A nanobody against a CopG ribbon-helix-helix protein

The surface covered by the nanobody, on a ribbon-helix-helix CopG domain-containing protein, combined a patch of acidic residues and arginines, a largely nonpolar stretch around a proline, and leucines near the C-terminus. All structures and binding effects described here, however plausible, were computed and not measured.

Target sequence: MKTVTTRIPEDDEELLAELEAELTADRSEVLRRLIRDGLDEWRREKALDGLRNHELTIRRAAEIADVPYVEMVTLAAEEGIDVGYSTDDLERDLGRI

Starting nanobody: EVQLVESGGGVVQPGGSLRLSCAASGFTFSDHAMSWVRQAPGKGPEWVSWINSKRGRTFYADSVKGRFTISRDNSKNTLYLQMNSLRPEDTALYYCATDLDDGPFYISSSQGTLVTVSS

Predicted structure:
Amino acid sequence: MKTVTTRIPEDDEELLAELEAELTADRSEVLRRLIRDGLDEWRREKALDGLRNHELTIRRAAEIADVPYVEMVTLAAEEGIDVGYSTDDLERDLGRI
Amino acid sequence: EVQLVESGGGVVQPGGSLRLSCAASGFTFSDHAMSWVRQAPGKGPEWVSWINSKRGRTFYADSVKGRFTISRDNSKNTLYLQMNSLRPEDTALYYCATDLDDGPFYISSSQGTLVTVSS
């Protein structure tokens, strides 16, 4: 466990307190959830940008976003990014040896 | 040589439970995400569950959420799938897979483990 400290605007503190009350959770727990969610969203956007720019494979993008390969395909499709994956590709990748 | 060997399949009645195991060798298991994939007779393959190597993140197909639990023991190089409340539609060959190549998953030359759910 590492300690990180910062200062936040008063408006943000008011919302944080409101969220603490809604979740019935202490401030540290709420902050950890928010940080995790923010980092996950940042990783997702980074992976999608790499796919858009043709700089990443689907597998590498899934590693960056920390999601399963098939979820990465779903996310790309939702963003209108053509990744070219099909049922035939999945059957081949089942490792017919 | 990378090897993934599944076990624990069998015949069970609807509502029953099974625990699948996958023994991994030939790579650094703790560095790689792992998946369970299944193929029902006459169907294409279906991704079932995924677990990363870090942070303990898991994902499940909607068809198995709340019934199946993926886990891993990195000290034993073993992946598990606990399957509860089994249904006839869960009948399939089950394979474990890893992220060793650029495809959606890598499955070695294993034959999977057969799960049959029937009354």

Numbering is sequential along each chain and follows no antibody scheme. Target residues are always labelled as such, and all others belong to the binder. At the start, W47, W50 and F59 covered the stretch from target D66 to E71, while R55 and R57 formed salt bridges with target D40 and D66. D101 and D102 held target R59, P104 rested on target Y69 and L90, and P45 and F105 met target L94. Each variant was made from the best design so far, the incumbent, and compared with it.

Variant 1 combined H32→Y and D102→E. H32 had no lasting target contact, and D102 formed a salt bridge with target R59. Predicted binding strength seemed lower than for the starting design, which stayed the incumbent. The variant could not be placed reliably on the target, so contacts offered no explanation.

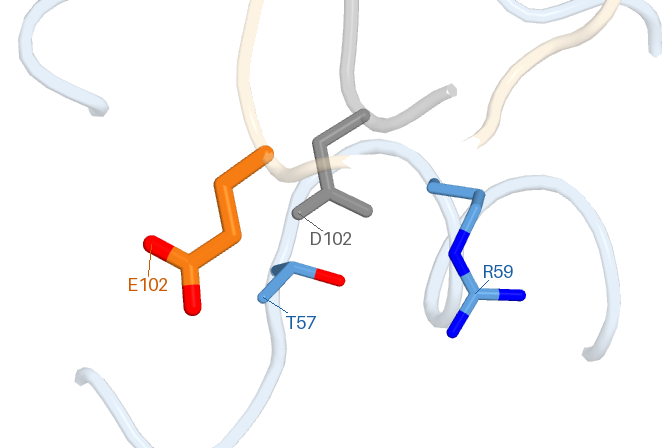
D102→E beside target T57 and R59, with the old side chain gray, the new one orange and target residues blue. Here and below, any dashes link polar atoms that lie close in one sampled model; only those that persist from model to model count as bonds in the text.

Variant 2 carried W50→V and F59→D. Both aromatic rings had lain against target V67 and P68, with W50 also reaching target D66 and F59 target E71. The takeaway was that predicted binding deteriorated. No dependable bound structure emerged, but the pair probably removed nonpolar cover and put a negative charge near target E71.

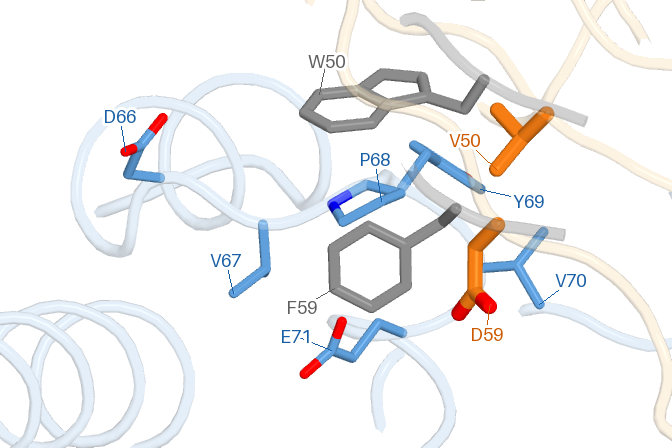
W50→V and F59→D beside target residues D66 through E71.

Variant 3 paired N52→G with D102→E. N52 had hydrogen-bonded to target D66, and D102 had paired with target R59. Carrying these mutations, the binder was predicted to attach more firmly, and it became the incumbent. G52 only grazed target D66, and E102 lay against target R59 without the salt bridge. Elsewhere, V37 gained contact with target I97, and R57 a hydrogen bond to the backbone of target A65. Glycine may have given the loop room to settle, though neither mutation was tested alone.

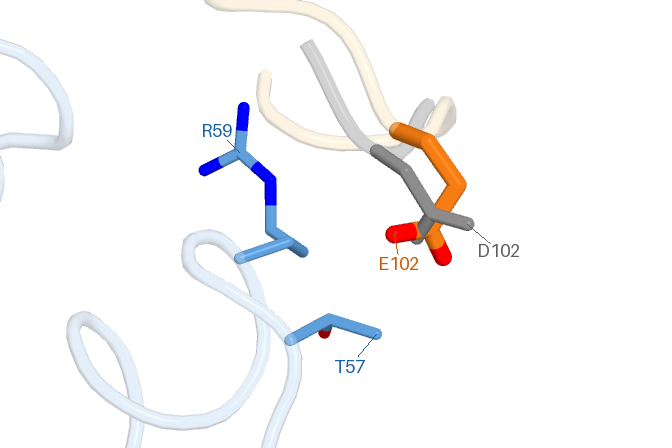
D102→E beside target T57 and R59.

Variant 4 introduced H32→Y and I107→V. H32 made no steady contact, whereas I107 touched target I97. The modelled complex appeared less stable than the incumbent. Neither new residue held a target contact, suggesting that valine, one carbon smaller, gave up a useful nonpolar interaction, although Y32 may also have had a cost.

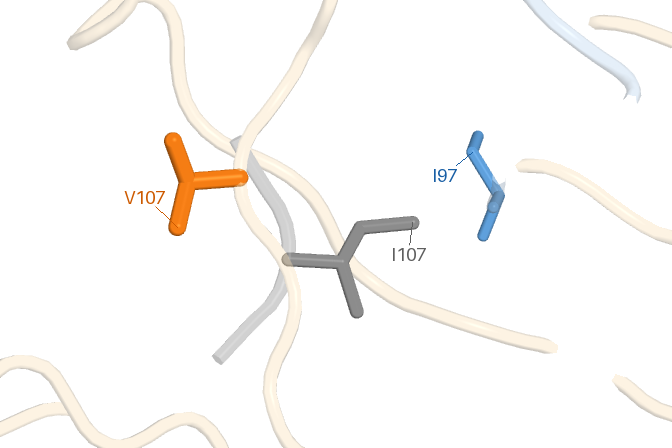
I107→V beside target I97.

Variant 5 carried R55→Q and R57→K. Both arginines had formed salt bridges with target D40. R55 also sat near the like charge of target R43, and R57 hydrogen-bonded to the backbone of target A65 and D66. As modelled, the pair appeared to impair binding severely, and the binder's placement was uncertain. Glutamine has no charge, and lysine lacks arginine's broad array of hydrogen-bond donors, so either could have disrupted this network.

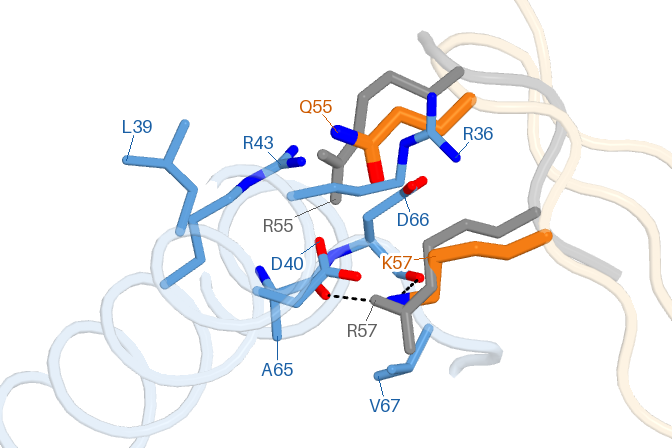
R55→Q and R57→K near target D40, R43, A65 and D66.

Variant 6 combined R55→Y and D101→G. R55 had paired with target D40, while D101 made a backbone hydrogen bond to target R59 and a salt bridge with target R96. With both applied, contact with the target was expected to weaken greatly. No trustworthy geometry was obtained, leaving the loss of the charge pairs as a plausible cause.

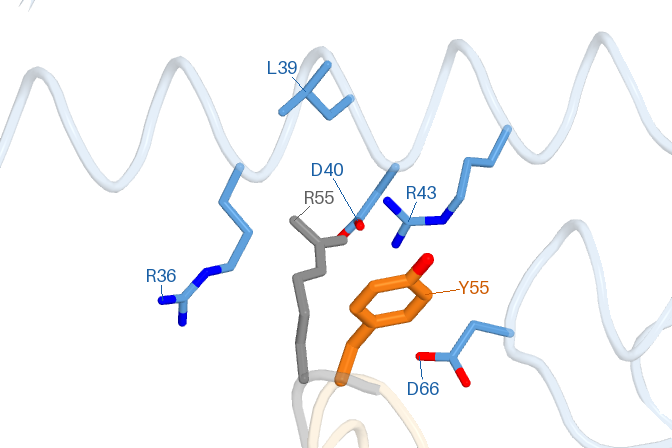
R55→Y near target R36, D40, R43 and D66.

Variant 7 joined H32→Y, at a position without steady contact, to R55→Y, where arginine bridged to target D40 close to target R43. Predicted binding strength seemed far lower than for the incumbent. The new contacts could not be established, and the two tyrosines' effects could not be separated.

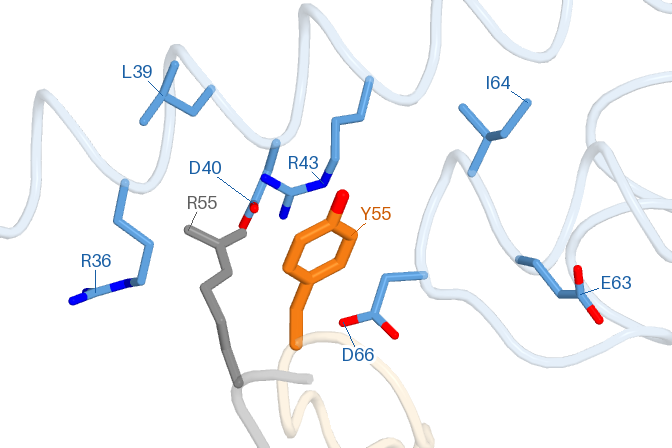
R55→Y near target R36, D40, R43, E63 and D66.

Variant 8 carried K54→G and R55→Y. Both old residues had been near the positive charge of target R43, with K54 hydrogen-bonded to the backbone of target E63 and R55 paired with target D40. The upshot was that computed binding deteriorated. The bound arrangement was unresolved, but any relief of repulsion may have been outweighed by lost polar contacts.

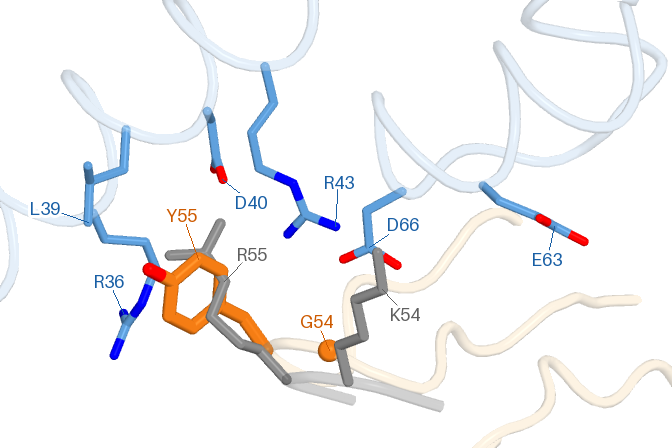
K54→G and R55→Y near target D40, R43 and E63.

Variant 9 combined R55→Y and I107→V, changing the partners of target D40 and I97, respectively. With these mutations, the binder was predicted to attach less firmly. Y55 leaned on target R43, V107 had no steady contact, and D99 gained a backbone hydrogen bond to target R59. Those gains apparently did not repay the lost salt bridge and nonpolar contact.

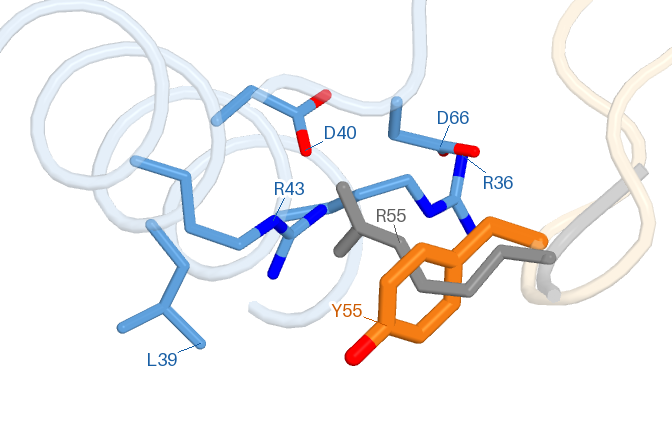
R55→Y near target R36, D40 and R43.

Variant 10 introduced E102→N and G103→Y. E102 had rested against target R59, to which G103 made a backbone hydrogen bond. The computed complex appeared less stable than the incumbent. N102 now made a backbone hydrogen bond to target R59, and Y103 touched target R96. However, D101 lost its bond to target R59, P104 left target L90, and P45 left target I97. A bulky ring in place of glycine may have shifted the loop and its surroundings.

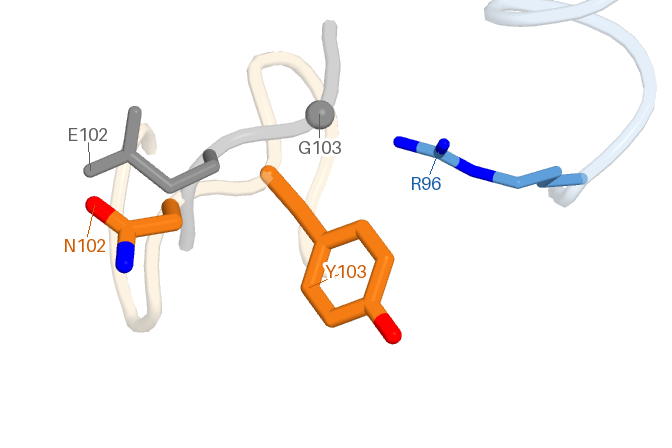
E102→N and G103→Y near target R96, with the old binder superimposed on the new pose.

Variant 11 carried A33→G and D101→G. A33 had no lasting contact, while D101 had its backbone bond to target R59 and salt bridge with target R96. In the model, the pair appeared to enhance binding, and this variant became the incumbent. G101 kept the backbone bond without the salt bridge, and D99 no longer sat near the like charge of target E63. Added flexibility may have eased that repulsion, though the credit could not be divided between the glycines.

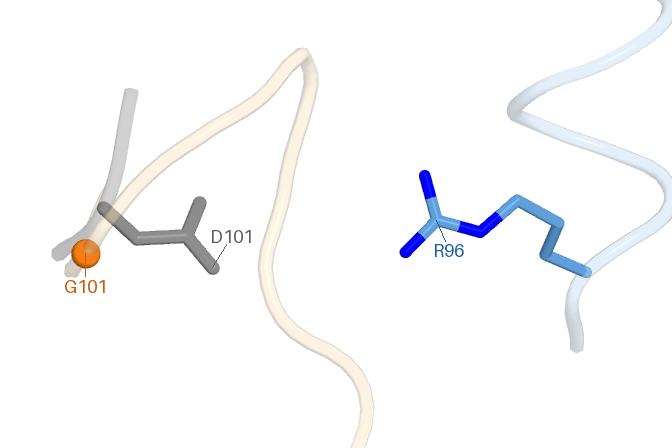
D101→G beside target R96.

Variant 12 applied K54→G and R55→Y to this new incumbent. Here K54 only brushed target D66, and R55 paired with target D40 while lying against target R36 and near target R43. Contact with the target was expected to strengthen, and both mutations were carried forward. G54 made no steady contact, while Y55 lay against target R36 and D40 and hydrogen-bonded to the latter. A neutral ring plausibly kept a link to the acid without repelling the arginines. The same pair had lost in variant 8, so its benefit depended on the background carrying G33 and G101.

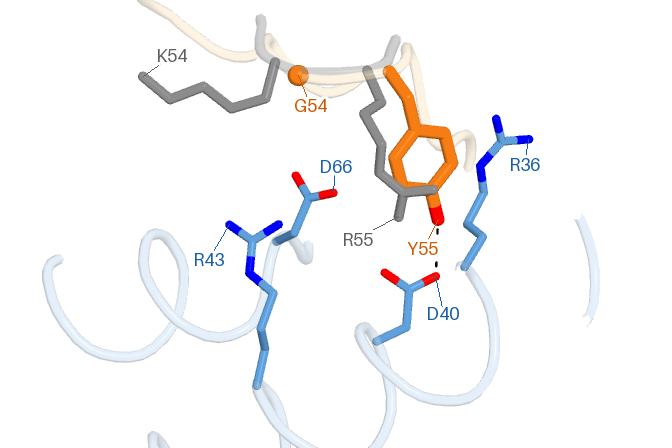
K54→G and R55→Y near target R36, D40, R43 and D66.

Variant 13 combined E102→V and F105→W. E102 had only skimmed target Y69, whereas F105 sat against target L94 and I97. Predicted binding strength seemed far lower than for the incumbent. No reliable complex was obtained. Tryptophan may have been too large for this patch, or branched valine may have strained the loop.

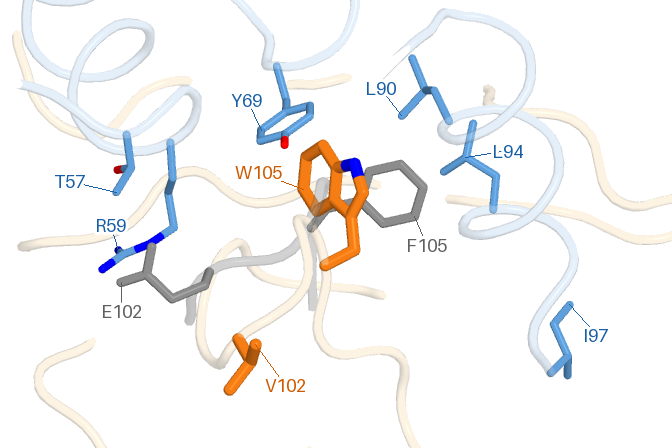
E102→V and F105→W near target R59, Y69, L94 and I97.

Variant 14 carried G101→W and P104→M. Both old residues had made backbone hydrogen bonds to target R59, and P104 also nestled against target Y69, L90 and D93. The takeaway was that predicted binding deteriorated sharply. The new contacts were uncertain, but replacing both glycine and proline probably disturbed the loop shape that presented those backbone groups.

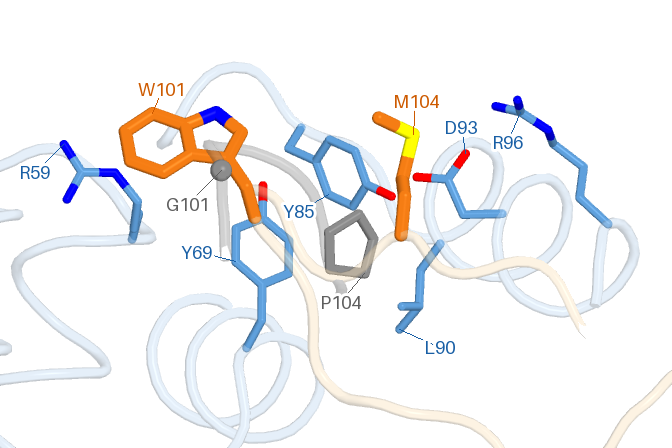
G101→W and P104→M near target R59, Y69, L90 and D93.

Variant 15 paired the reversion Y55→R with G103→Y. Y55 had engaged target R36 and D40, and the G103 backbone had bonded to target R59. So changed, the binder was predicted to attach much less firmly. R55 regained its salt bridge with target D40 but pressed against the like charge of target R36. Y103 touched target R96, while D99 lost its close fit against target R59 and F105 left target I97. Renewed repulsion and a displaced loop could both have contributed.

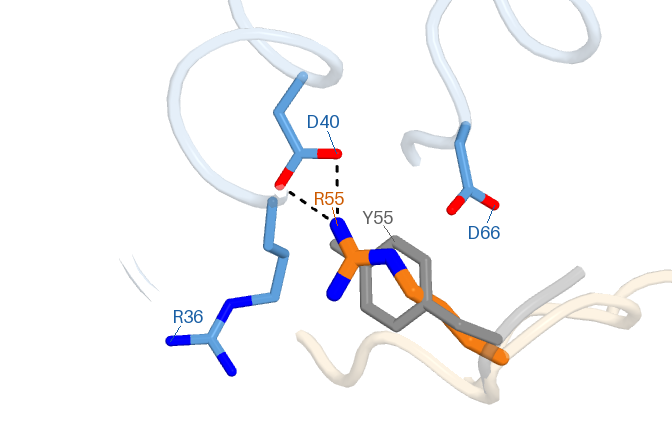
Y55→R near target R36, D40 and D66.

Variant 16 introduced D99→W and F105→Y. D99 had lain against target R59 in a salt bridge, and F105 had covered target L94 and I97. The modelled complex appeared much less stable than the incumbent, and its geometry was unreliable. Likely costs were the missing charge pair and a polar hydroxyl brought to a nonpolar patch.

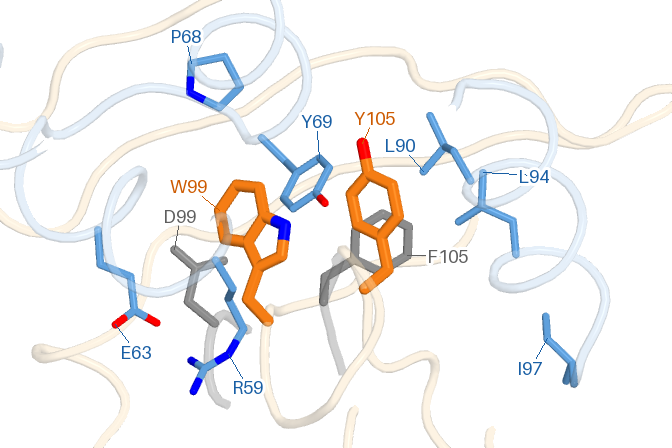
D99→W and F105→Y near target R59, E63, L94 and I97.

Variant 17 carried G52→Y and R57→L. G52 had grazed target D66, while R57 bridged to target D40 and bonded to the backbone of target A65 and D66. As modelled, the pair appeared to impair binding greatly, with no convincing placement of the binder. Leucine's side chain cannot make those polar interactions, and tyrosine may have crowded the loop.

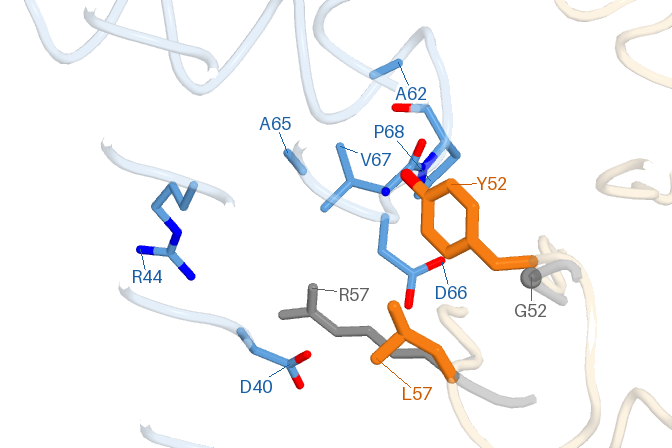
G52→Y and R57→L near target D40, A65 and D66, with the variant superimposed on the earlier design's pose.

Variant 18 combined Y55→Q and I107→V. Y55 had touched target R36 and D40, and I107 target I97. With both applied, contact with the target was expected to weaken markedly. Neither new residue kept a steady contact, and R57 no longer fitted closely against target D40. The smaller side chains seemingly loosened two separate parts of the interface.

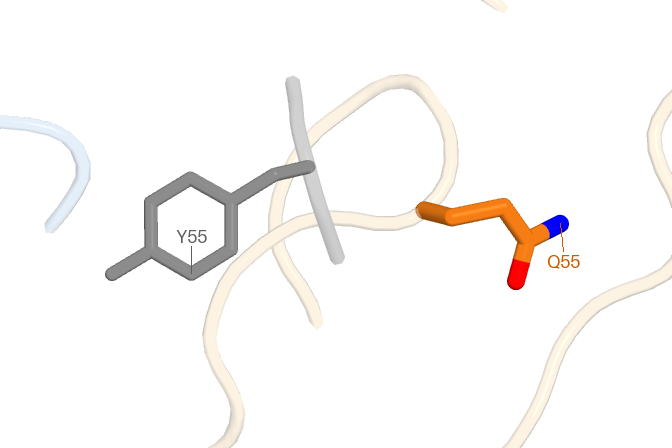
Y55→Q, with the old binder superimposed on the new pose and no target residue near enough to draw.

Variant 19 carried R57→K and F59→T. R57 had held target D40 and the backbone of target A65 and D66, while F59 covered target V67, P68 and E71. Predicted binding strength seemed far lower than for the incumbent. No clear bound structure emerged, but lysine probably reproduced arginine's hydrogen bonds poorly, and threonine offered much less surface than the ring.

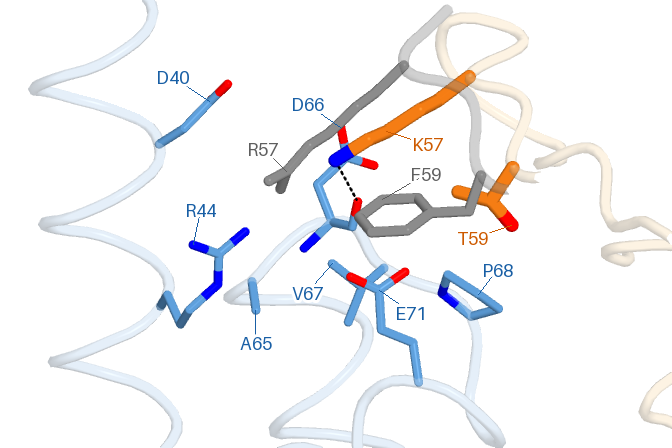
R57→K and F59→T near target D40, A65, D66, V67, P68 and E71.

The best design overall was variant 12, carrying A33→G, N52→G, K54→G, R55→Y, D101→G and D102→E. Its predicted binding was far better than that of the start, with moderate confidence in the modelled interface.

Final nanobody: EVQLVESGGGVVQPGGSLRLSCAASGFTFSDHGMSWVRQAPGKGPEWVSWIGSGYGRTFYADSVKGRFTISRDNSKNTLYLQMNSLRPEDTALYYCATDLGEGPFYISSSQGTLVTVSS

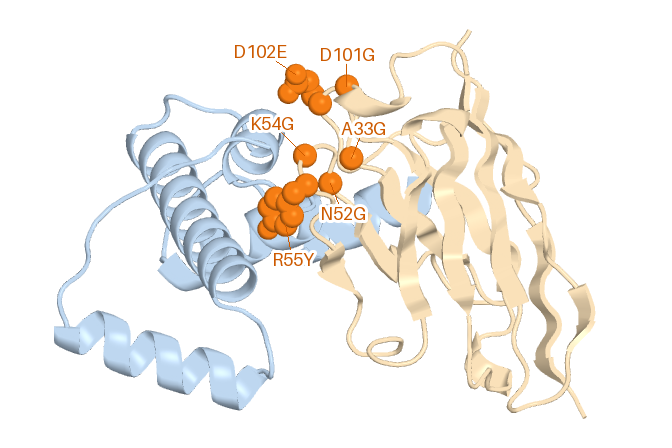
The whole final complex, with the target pale blue, the binder pale orange and side chains that differ from the start as orange spheres.

Because mutations came in pairs, lessons for single positions remained inferences. At the charged patch, the predictions favored arginine at binder position 57, engaging target D40 and the backbone of target A65 and D66. Beside target R36 and D40 they favored tyrosine at 55, but only in the company of G33, G54 and G101; in the other combinations tried, the design with arginine did better. Over the stretch around target P68, they favored keeping the aromatic W50 and F59, alongside W47, which was never varied.

Around target R59, the predictions favored an acidic D99 and a loop of G101, G103 and P104 that offered backbone hydrogen bonds. Against target L90, L94 and I97, they favored the nonpolar P104, F105 and I107, joined by the unvaried P45. They disfavored variants that put bulky rings at binder positions 52, 99, 101 or 103, introduced tyrosine at 32, enlarged F105, shortened I107, or gave up R57 or the aromatic cover.